# A helical minibinder against a MarR family regulator

A histidine sits in a short loop of the target, with nonpolar helical surface to one side and lysines and an arginine to the other. The target is a MarR family DNA-binding transcriptional regulator from Aurantimonadaceae, and the binder is a 63-residue miniprotein. All structures and binding outcomes here are computed, not measured.

Target sequence: MSSSAQQPNISAAASPQSRAFVPSLVNIMKSGRALITLRLAEIGLHSGQDHLLVALDPNGAPQLVSQLAEATGVRASTTSKMLDRLELKGLVTRRSDGPDRRHTMVSLTPEGIALRAEVETLWENVEAYIMRGCADGEEEDVRHAASRLDALMTERLRRLR

Starting binder: MSVWEEMLEELEEIRERYEGPLRRMVETFMEHLRYAEEDGEDEEEAEELFEYFVAYVRERAAQ

Computed backbone of the complex, before any changes:
């Protein structure tokens, strides 16, 4: 062992798919966002707009901007900026009850409702595209692993509170 | 010229090559990059995404 310059893992280290766990998590996050963003462009959306649209009521019921911000884990100011952009596209509408902007209600327009449904289909199609590389039965293992990573990482962040 | 301006300039050339859904897709991604620059998002991540997007447009155009 110690006299050999050749290691069995030298071939594996030459493979671009052979990564340590933490770098792999970072690449999964970047790759996932890239795959989604490319498809979002086809339906006139960019990164982040999909998440915000899906967080809104699918039937166009009004919601407080503050509640939407809380539900998505995004600051209210950032949420308002993203809503400005969606409103310019005619996908949402906002209504204030007087001068207090903390009581601004937001709802999907009919166009927004239709596009929200398209986003859900797009997410399903991205999943299917990723899973094409799976062997028989492997899809369930991949979904389970993703669910476990989500739960494990979320629990670690929760403990910082 | 900034990296953002270079990417947008290249996308404008690509946009001019296509019509219909492909053109609209490129216009949407240009809007994405403008907002990303305004929001101070990471240049290197934007460049990586840009390269994927250009390849994706070529793939869609070939179908």
């Amino acid at each position: 062992m110690s006299s050999s310059a050749q290691q069995p893992n030298i071939s594996a280290a030459a493979s671009p798919q052979s990564r340590a766990f933490v770098p792999s998590l970072v690449n999964i996050m970047k790759s996932g966002r890239a795959l989604i963003t490319l498809r979002l462009a086809e339906i006139g959306l960019h990164s982040g707009q999909d998440h915000l649209l899906v967080a809104l009521d699918p039937n166009g019921a009004p919601q407080l901007v503050s509640q939407l911000a809380e539900a998505t884990g995004v600051r209210a100011s950032t949420t308002s900026k993203m809503l400005d952009r969606l409103e310019l596209k005619g996908l949402v509408t906002r209504r204030s009850d007087g001068p207090d902007r903390r009581h601004t209600m937001v709802s999907l327009t009919p166009e927004g409702i239709a596009l929200r449904a398209e986003v859900e289909t797009l997410w399903e199609n991205v999943e299917a595209y990723i899973m094409r590389g799976c062997a028989d039965g492997e899809e369930e293992d991949v979904r389970h692993a993703a669910s476990r990573l989500d739960a494990l990482m979320t629990e670690r962040l929760r403990r910082l509170r | 010229m900034s990296v953002w301006e270079e990417m947008l300039e290249e996308l404008e050339e690509i946009r001019e090559r296509y019509e219909g859904p492909l053109r609209r897709m490129v216009e949407t991604f240009m809007e994405h990059l403008r907002y990303a620059e305004e929001d101070g998002e990471d240049e290197e991540e934007a460049e990586e995404l840009f390269e994927y997007f250009v390849a994706y447009v070529r793939e869609r155009a070939a179908q």

The histidine is the target's His46, and the binder faces this site with its second and third helices. Each mutant is compared with the parent sequence, meaning the best design so far.

## The charged edges at Glu42 and Arg85

Problem: What does R60K do near the end of the binder's third helix?

Solution: Predicted binding is essentially unchanged. Lysine keeps the salt bridge that arginine makes with the target's Glu42, so either positive side chain seems to serve. The parent sequence stays.

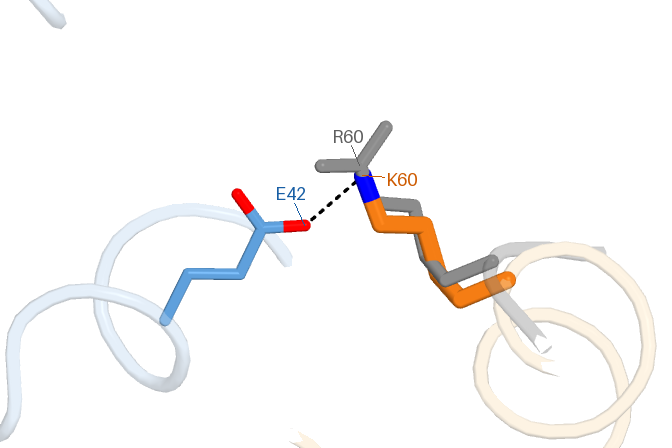
R60K beside the target's Glu42, with the old side chain in gray, the new one in orange and target residues in blue. Here and below, any dashes link polar atoms that lie close in one sampled model; the discussion ignores those that don't recur across predictions.

Problem: How does D39V/F53L fare, with a replacement in each contacting helix?

Solution: The pair is predicted to diminish binding sharply and is dropped. In the parent sequence, Asp39 forms salt bridges with the target's Lys81 and Arg85, while Phe53 rests on its Leu38. The mutant cannot be placed reliably on the target. Lost charge or reduced nonpolar bulk could be responsible.

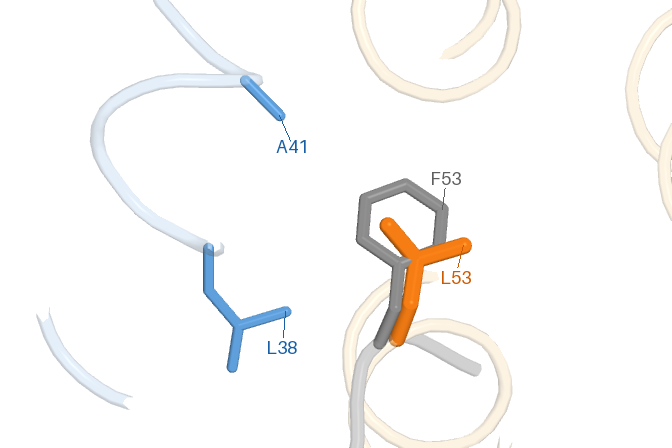
F53L with the target's Leu38 and Ala41.

Problem: What follows from Y35R in the second helix?

Solution: A large predicted loss rules it out. Tyr35 lies against the target's His46 and Arg85, whereas the mutant has no dependable bound structure. Placing a positive charge beside Arg85 probably causes repulsion.

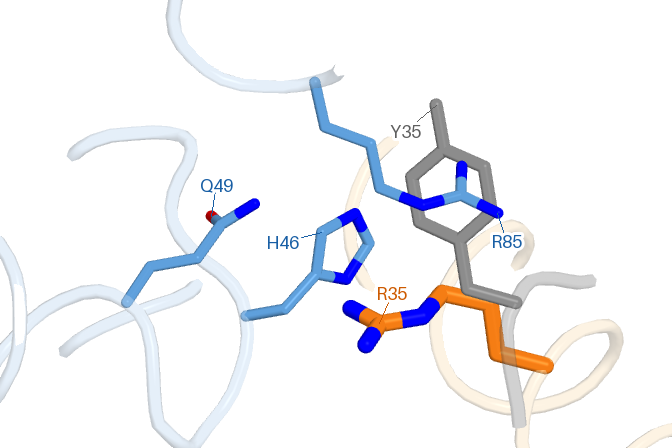
Y35R with the target's His46, Gln49 and Arg85.

## The helix end at Ala41

Problem: What happens with T28N, earlier in the second helix?

Solution: It is expected to enhance affinity, and the mutant becomes the parent sequence. Thr28 touches the target's Ala41, Gly44 and Leu45. Asparagine gives up Leu45 but adds a hydrogen bond to the backbone of Ala41. Its amide seems well suited to the backbone exposed where this target helix ends.

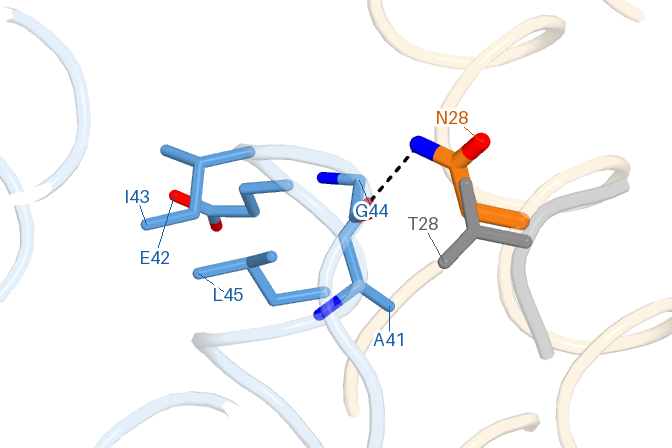
T28N with the target's Ala41 through Leu45.

Problem: And N28S at the same position?

Solution: Serine is expected to reduce affinity, so Asn28 stays. Ser28 still touches the target's Ala41 and makes a backbone hydrogen bond with His46, but the bond to Ala41 and the Gly44 contact disappear. It is probably too short to do asparagine's job.

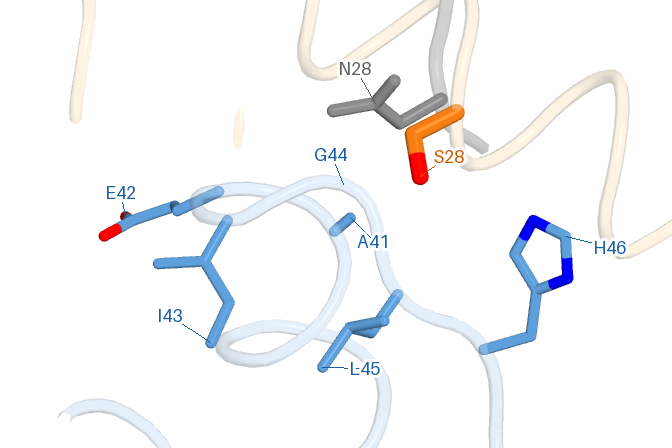
N28S with the target's Ala41 through His46.

## The Leu38 patch and the Lys81 edge

Problem: What is the effect of F53Q/Y56W in the third helix?

Solution: The predicted loss is large, and neither replacement is kept. Both positions still meet the target's Leu38, and Trp56 hydrogen-bonds to Glu42 as tyrosine does, though it no longer lies against that residue. Polar glutamine may cover leucine poorly, or tryptophan may fit awkwardly; this mutant cannot tell us which.

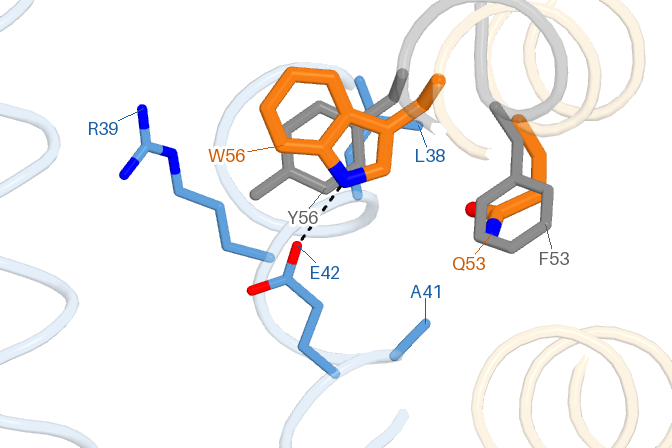
F53Q/Y56W with the target's Leu38, Arg39, Ala41 and Glu42.

Problem: How does D39W fare in the second helix?

Solution: It is predicted to diminish binding greatly and is discarded. Tryptophan trades the salt bridges with the target's Lys81 and Arg85 for contact with Thr78, and the binder's Glu31 also loses its pairing with Lys89. As D39V/F53L hints, this position appears to need its negative charge.

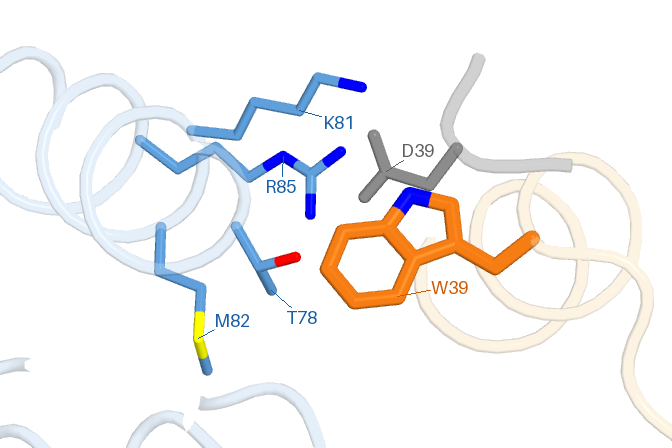
D39W with the target's Thr78, Lys81, Met82 and Arg85.

## Around Arg33

Problem: What does A36M do in the second helix?

Solution: It brings a predicted gain and joins the parent sequence. Ala36 has no lasting contact with the target, and methionine only grazes Arg33, while the binder's His32 now reaches the target's Ser47. The longer side chain may help the helix settle, but these small changes do not fully explain the gain.

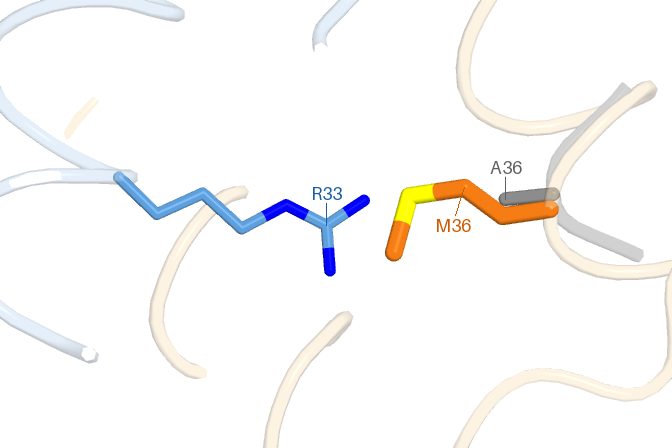
A36M with the target's Arg33.

Problem: What comes of L49Y in the third helix?

Solution: Affinity is expected to fall steeply, so leucine stays. Leu49 nestles against the target's Arg33, Ala34 and Thr37. Tyrosine loses Thr37, and the binder's Glu41 and Glu45 lose their salt bridges to Arg33. The larger ring may disturb the fit around that arginine.

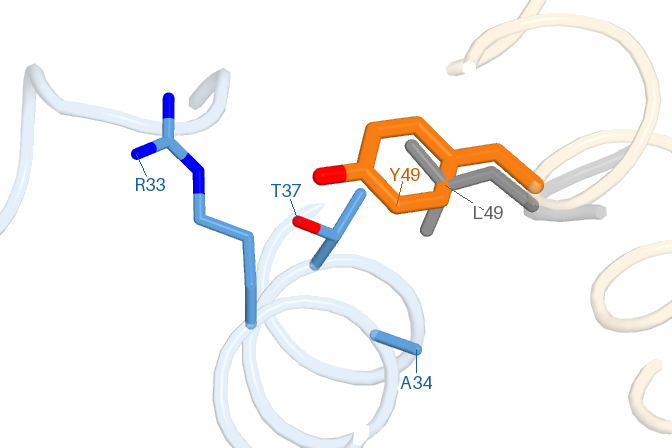
L49Y with the target's Arg33, Ala34 and Thr37.

## The basic rim: Arg85, Lys30 and Lys89

Problem: What about E38N in the second helix?

Solution: This replacement is expected to reduce affinity and is left behind. Glu38 pairs with the target's Arg85, whereas the shorter, neutral asparagine holds no steady contact. The missing salt bridge is the likely cause.

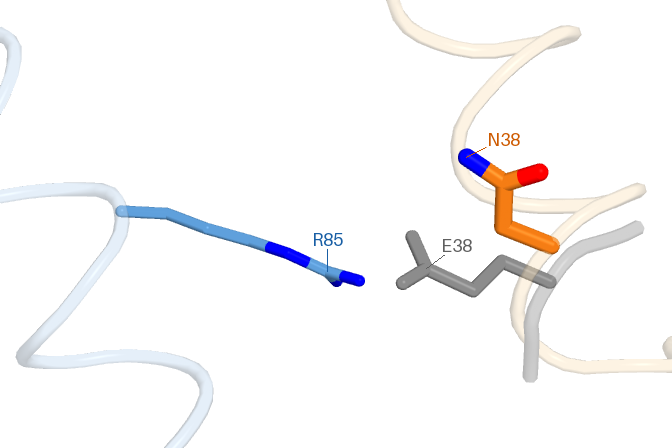
E38N with the target's Arg85.

Problem: How does E48A compare in the third helix?

Solution: No real change in binding is predicted, and the parent sequence stands. Glu48 only brushes the target's Lys30, so alanine, which makes no lasting contact, seems to give up little.

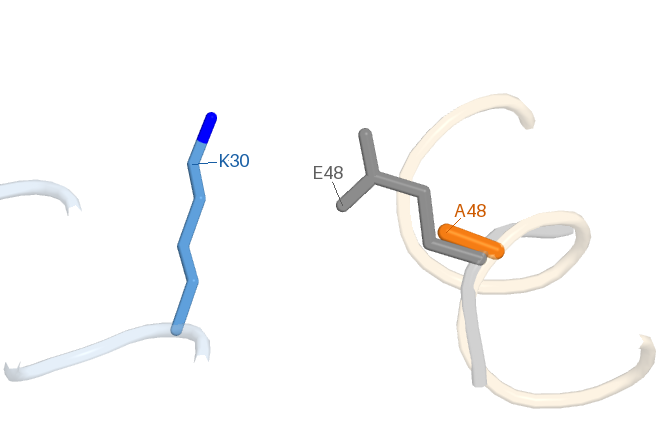
E48A with the target's Lys30.

Problem: What happens with E31L in the second helix?

Solution: The result is a predicted loss, and Glu31 stays. Leucine still rests on the target's His46 but cannot reproduce glutamate's hydrogen bond to it or the salt bridge with Lys89. New contacts, from the binder's His32 to Thr37 and its Glu48 to Lys30, apparently do not compensate.

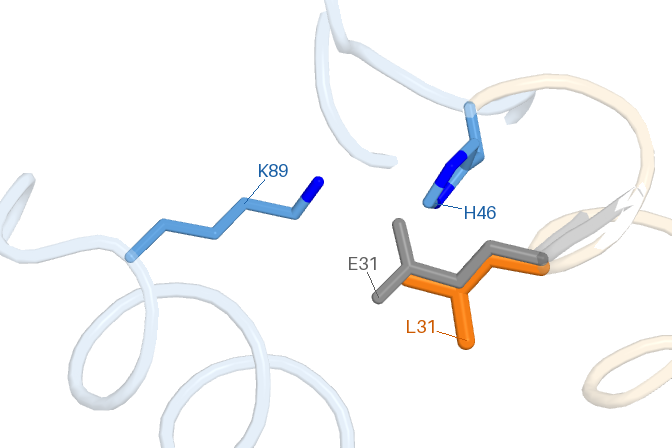
E31L with the target's His46 and Lys89.

## Ala34 and the His46 loop

Problem: What does Y52W do in the third helix?

Solution: Predicted affinity holds about level, so the replacement is not adopted. Tyr52 covers the target's Ala34 and Leu38. Tryptophan keeps only Leu38, while the binder's Glu48 gains a salt bridge to Lys30. A bigger ring seems to offer no net advantage.

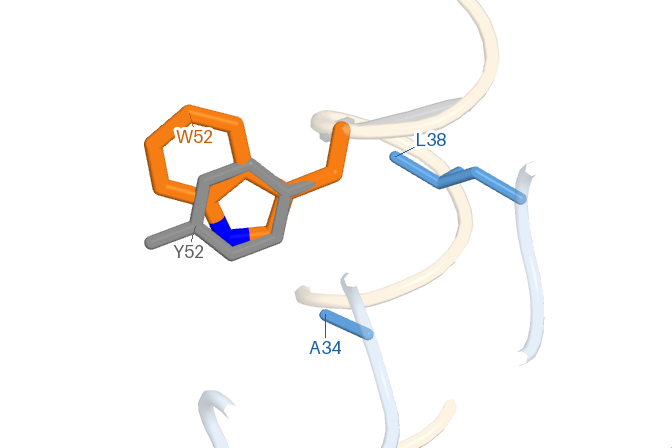
Y52W with the target's Ala34 and Leu38.

Problem: How does Y35E fare in the second helix?

Solution: Binding is predicted to stay much the same, and Tyr35 remains. Glutamate keeps contact with the target's His46 and Arg85, adding a hydrogen bond to the former and a salt bridge to the latter. The binder's His32 also bonds to the target's Ser47 backbone, but its Glu31 loses its bonds to His46 and Lys89. These changes may cancel. Unlike arginine, an acid is tolerated here.

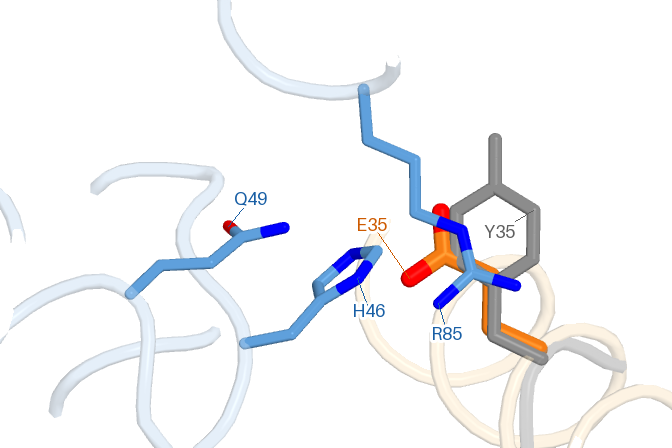
Y35E with the target's His46, Gln49 and Arg85.

Problem: What follows from H32E/A46G, with a replacement in each contacting helix?

Solution: Together they are predicted to boost binding, and both enter the parent sequence. His32 lies against the target's His46 and Ser47. Glu32 keeps those contacts, reaches Thr37, and hydrogen-bonds to His46 and the Ser47 backbone; the binder's Glu48 also pairs with Lys30. Binder position 46 has no steady target contact as alanine or glycine. The carboxylate's fit to the loop is a plausible explanation, but neither replacement is tested alone.

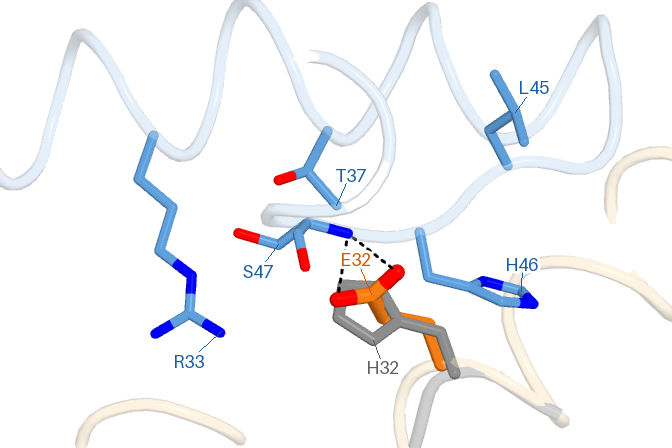
H32E with the target's Arg33, Thr37, Leu45, His46 and Ser47.

## The helical face from Arg33 to Ala41

Problem: What is the effect of Y52D in the third helix?

Solution: The prediction hardly moves, and the parent sequence is retained. Aspartate, like tryptophan, keeps tyrosine's contact with the target's Leu38 and loses Ala34. Since such different side chains fare alike, this position probably contributes little that is specific.

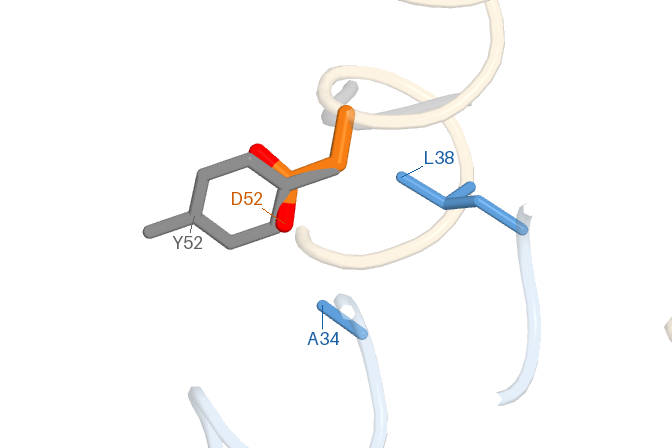
Y52D with the target's Ala34 and Leu38.

Problem: How does F29L/L49Y fare across the two helices?

Solution: The pair is expected to reduce affinity and is not kept. Phe29 skims the target's Thr37 and Ala41, while Leu29 settles on Ala41. Tyr49 keeps leucine's contacts with Arg33 and Ala34, adding Thr37 and a hydrogen bond to Arg33. The binder's Phe53 also reaches Thr37, but its Asn28 loses Gly44 and its Tyr52 loses Leu38. Tyrosine may again shift the surrounding fit, though the part played by F29L is unresolved.

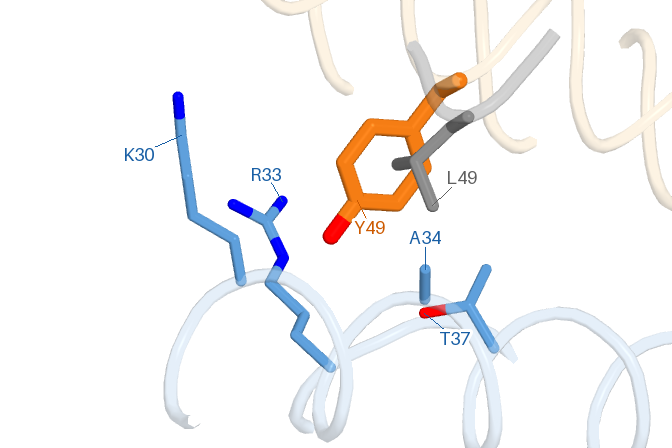
L49Y with the target's Lys30, Arg33, Ala34 and Thr37.

## What this target wants

The best design carries T28N/H32E/A36M/A46G, a large predicted gain over the start, and its interface is modelled with confidence.

Final binder: MSVWEEMLEELEEIRERYEGPLRRMVENFMEELRYMEEDGEDEEEGEELFEYFVAYVRERAAQ

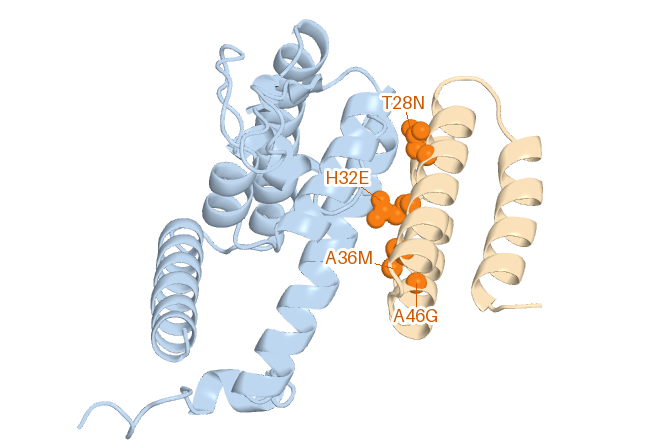
The whole final complex, with the target in pale blue, the binder in pale orange and side chains that differ from the start as orange spheres.

The predictions favor an acidic second helix facing the target's Lys81, Arg85 and Lys89, supplied by the binder's Glu31, Glu38 and Asp39. Binder position 35 accepts tyrosine or glutamate. Near the target's His46 loop they favor hydrogen-bonding side chains: the binder's Asn28 for the Ala41 backbone, and Glu32, supported only alongside Gly46, for His46 and Ser47. Methionine is preferred to alanine at binder position 36.

On the third helix, they favor Leu49 against the target's Arg33 and Ala34, with the binder's Glu41 and Glu45 pairing with that arginine. Phe53 and Tyr56 are best left covering the target's Leu38, although they are only varied in pairs of replacements. Binder position 60 takes arginine or lysine opposite the target's Glu42, while positions 48 and 52 tolerate the replacements tried.

The predictions argue against neutralizing binder positions 31, 38 or 39, placing arginine at 35, shortening 28 to serine, or enlarging 49 to tyrosine.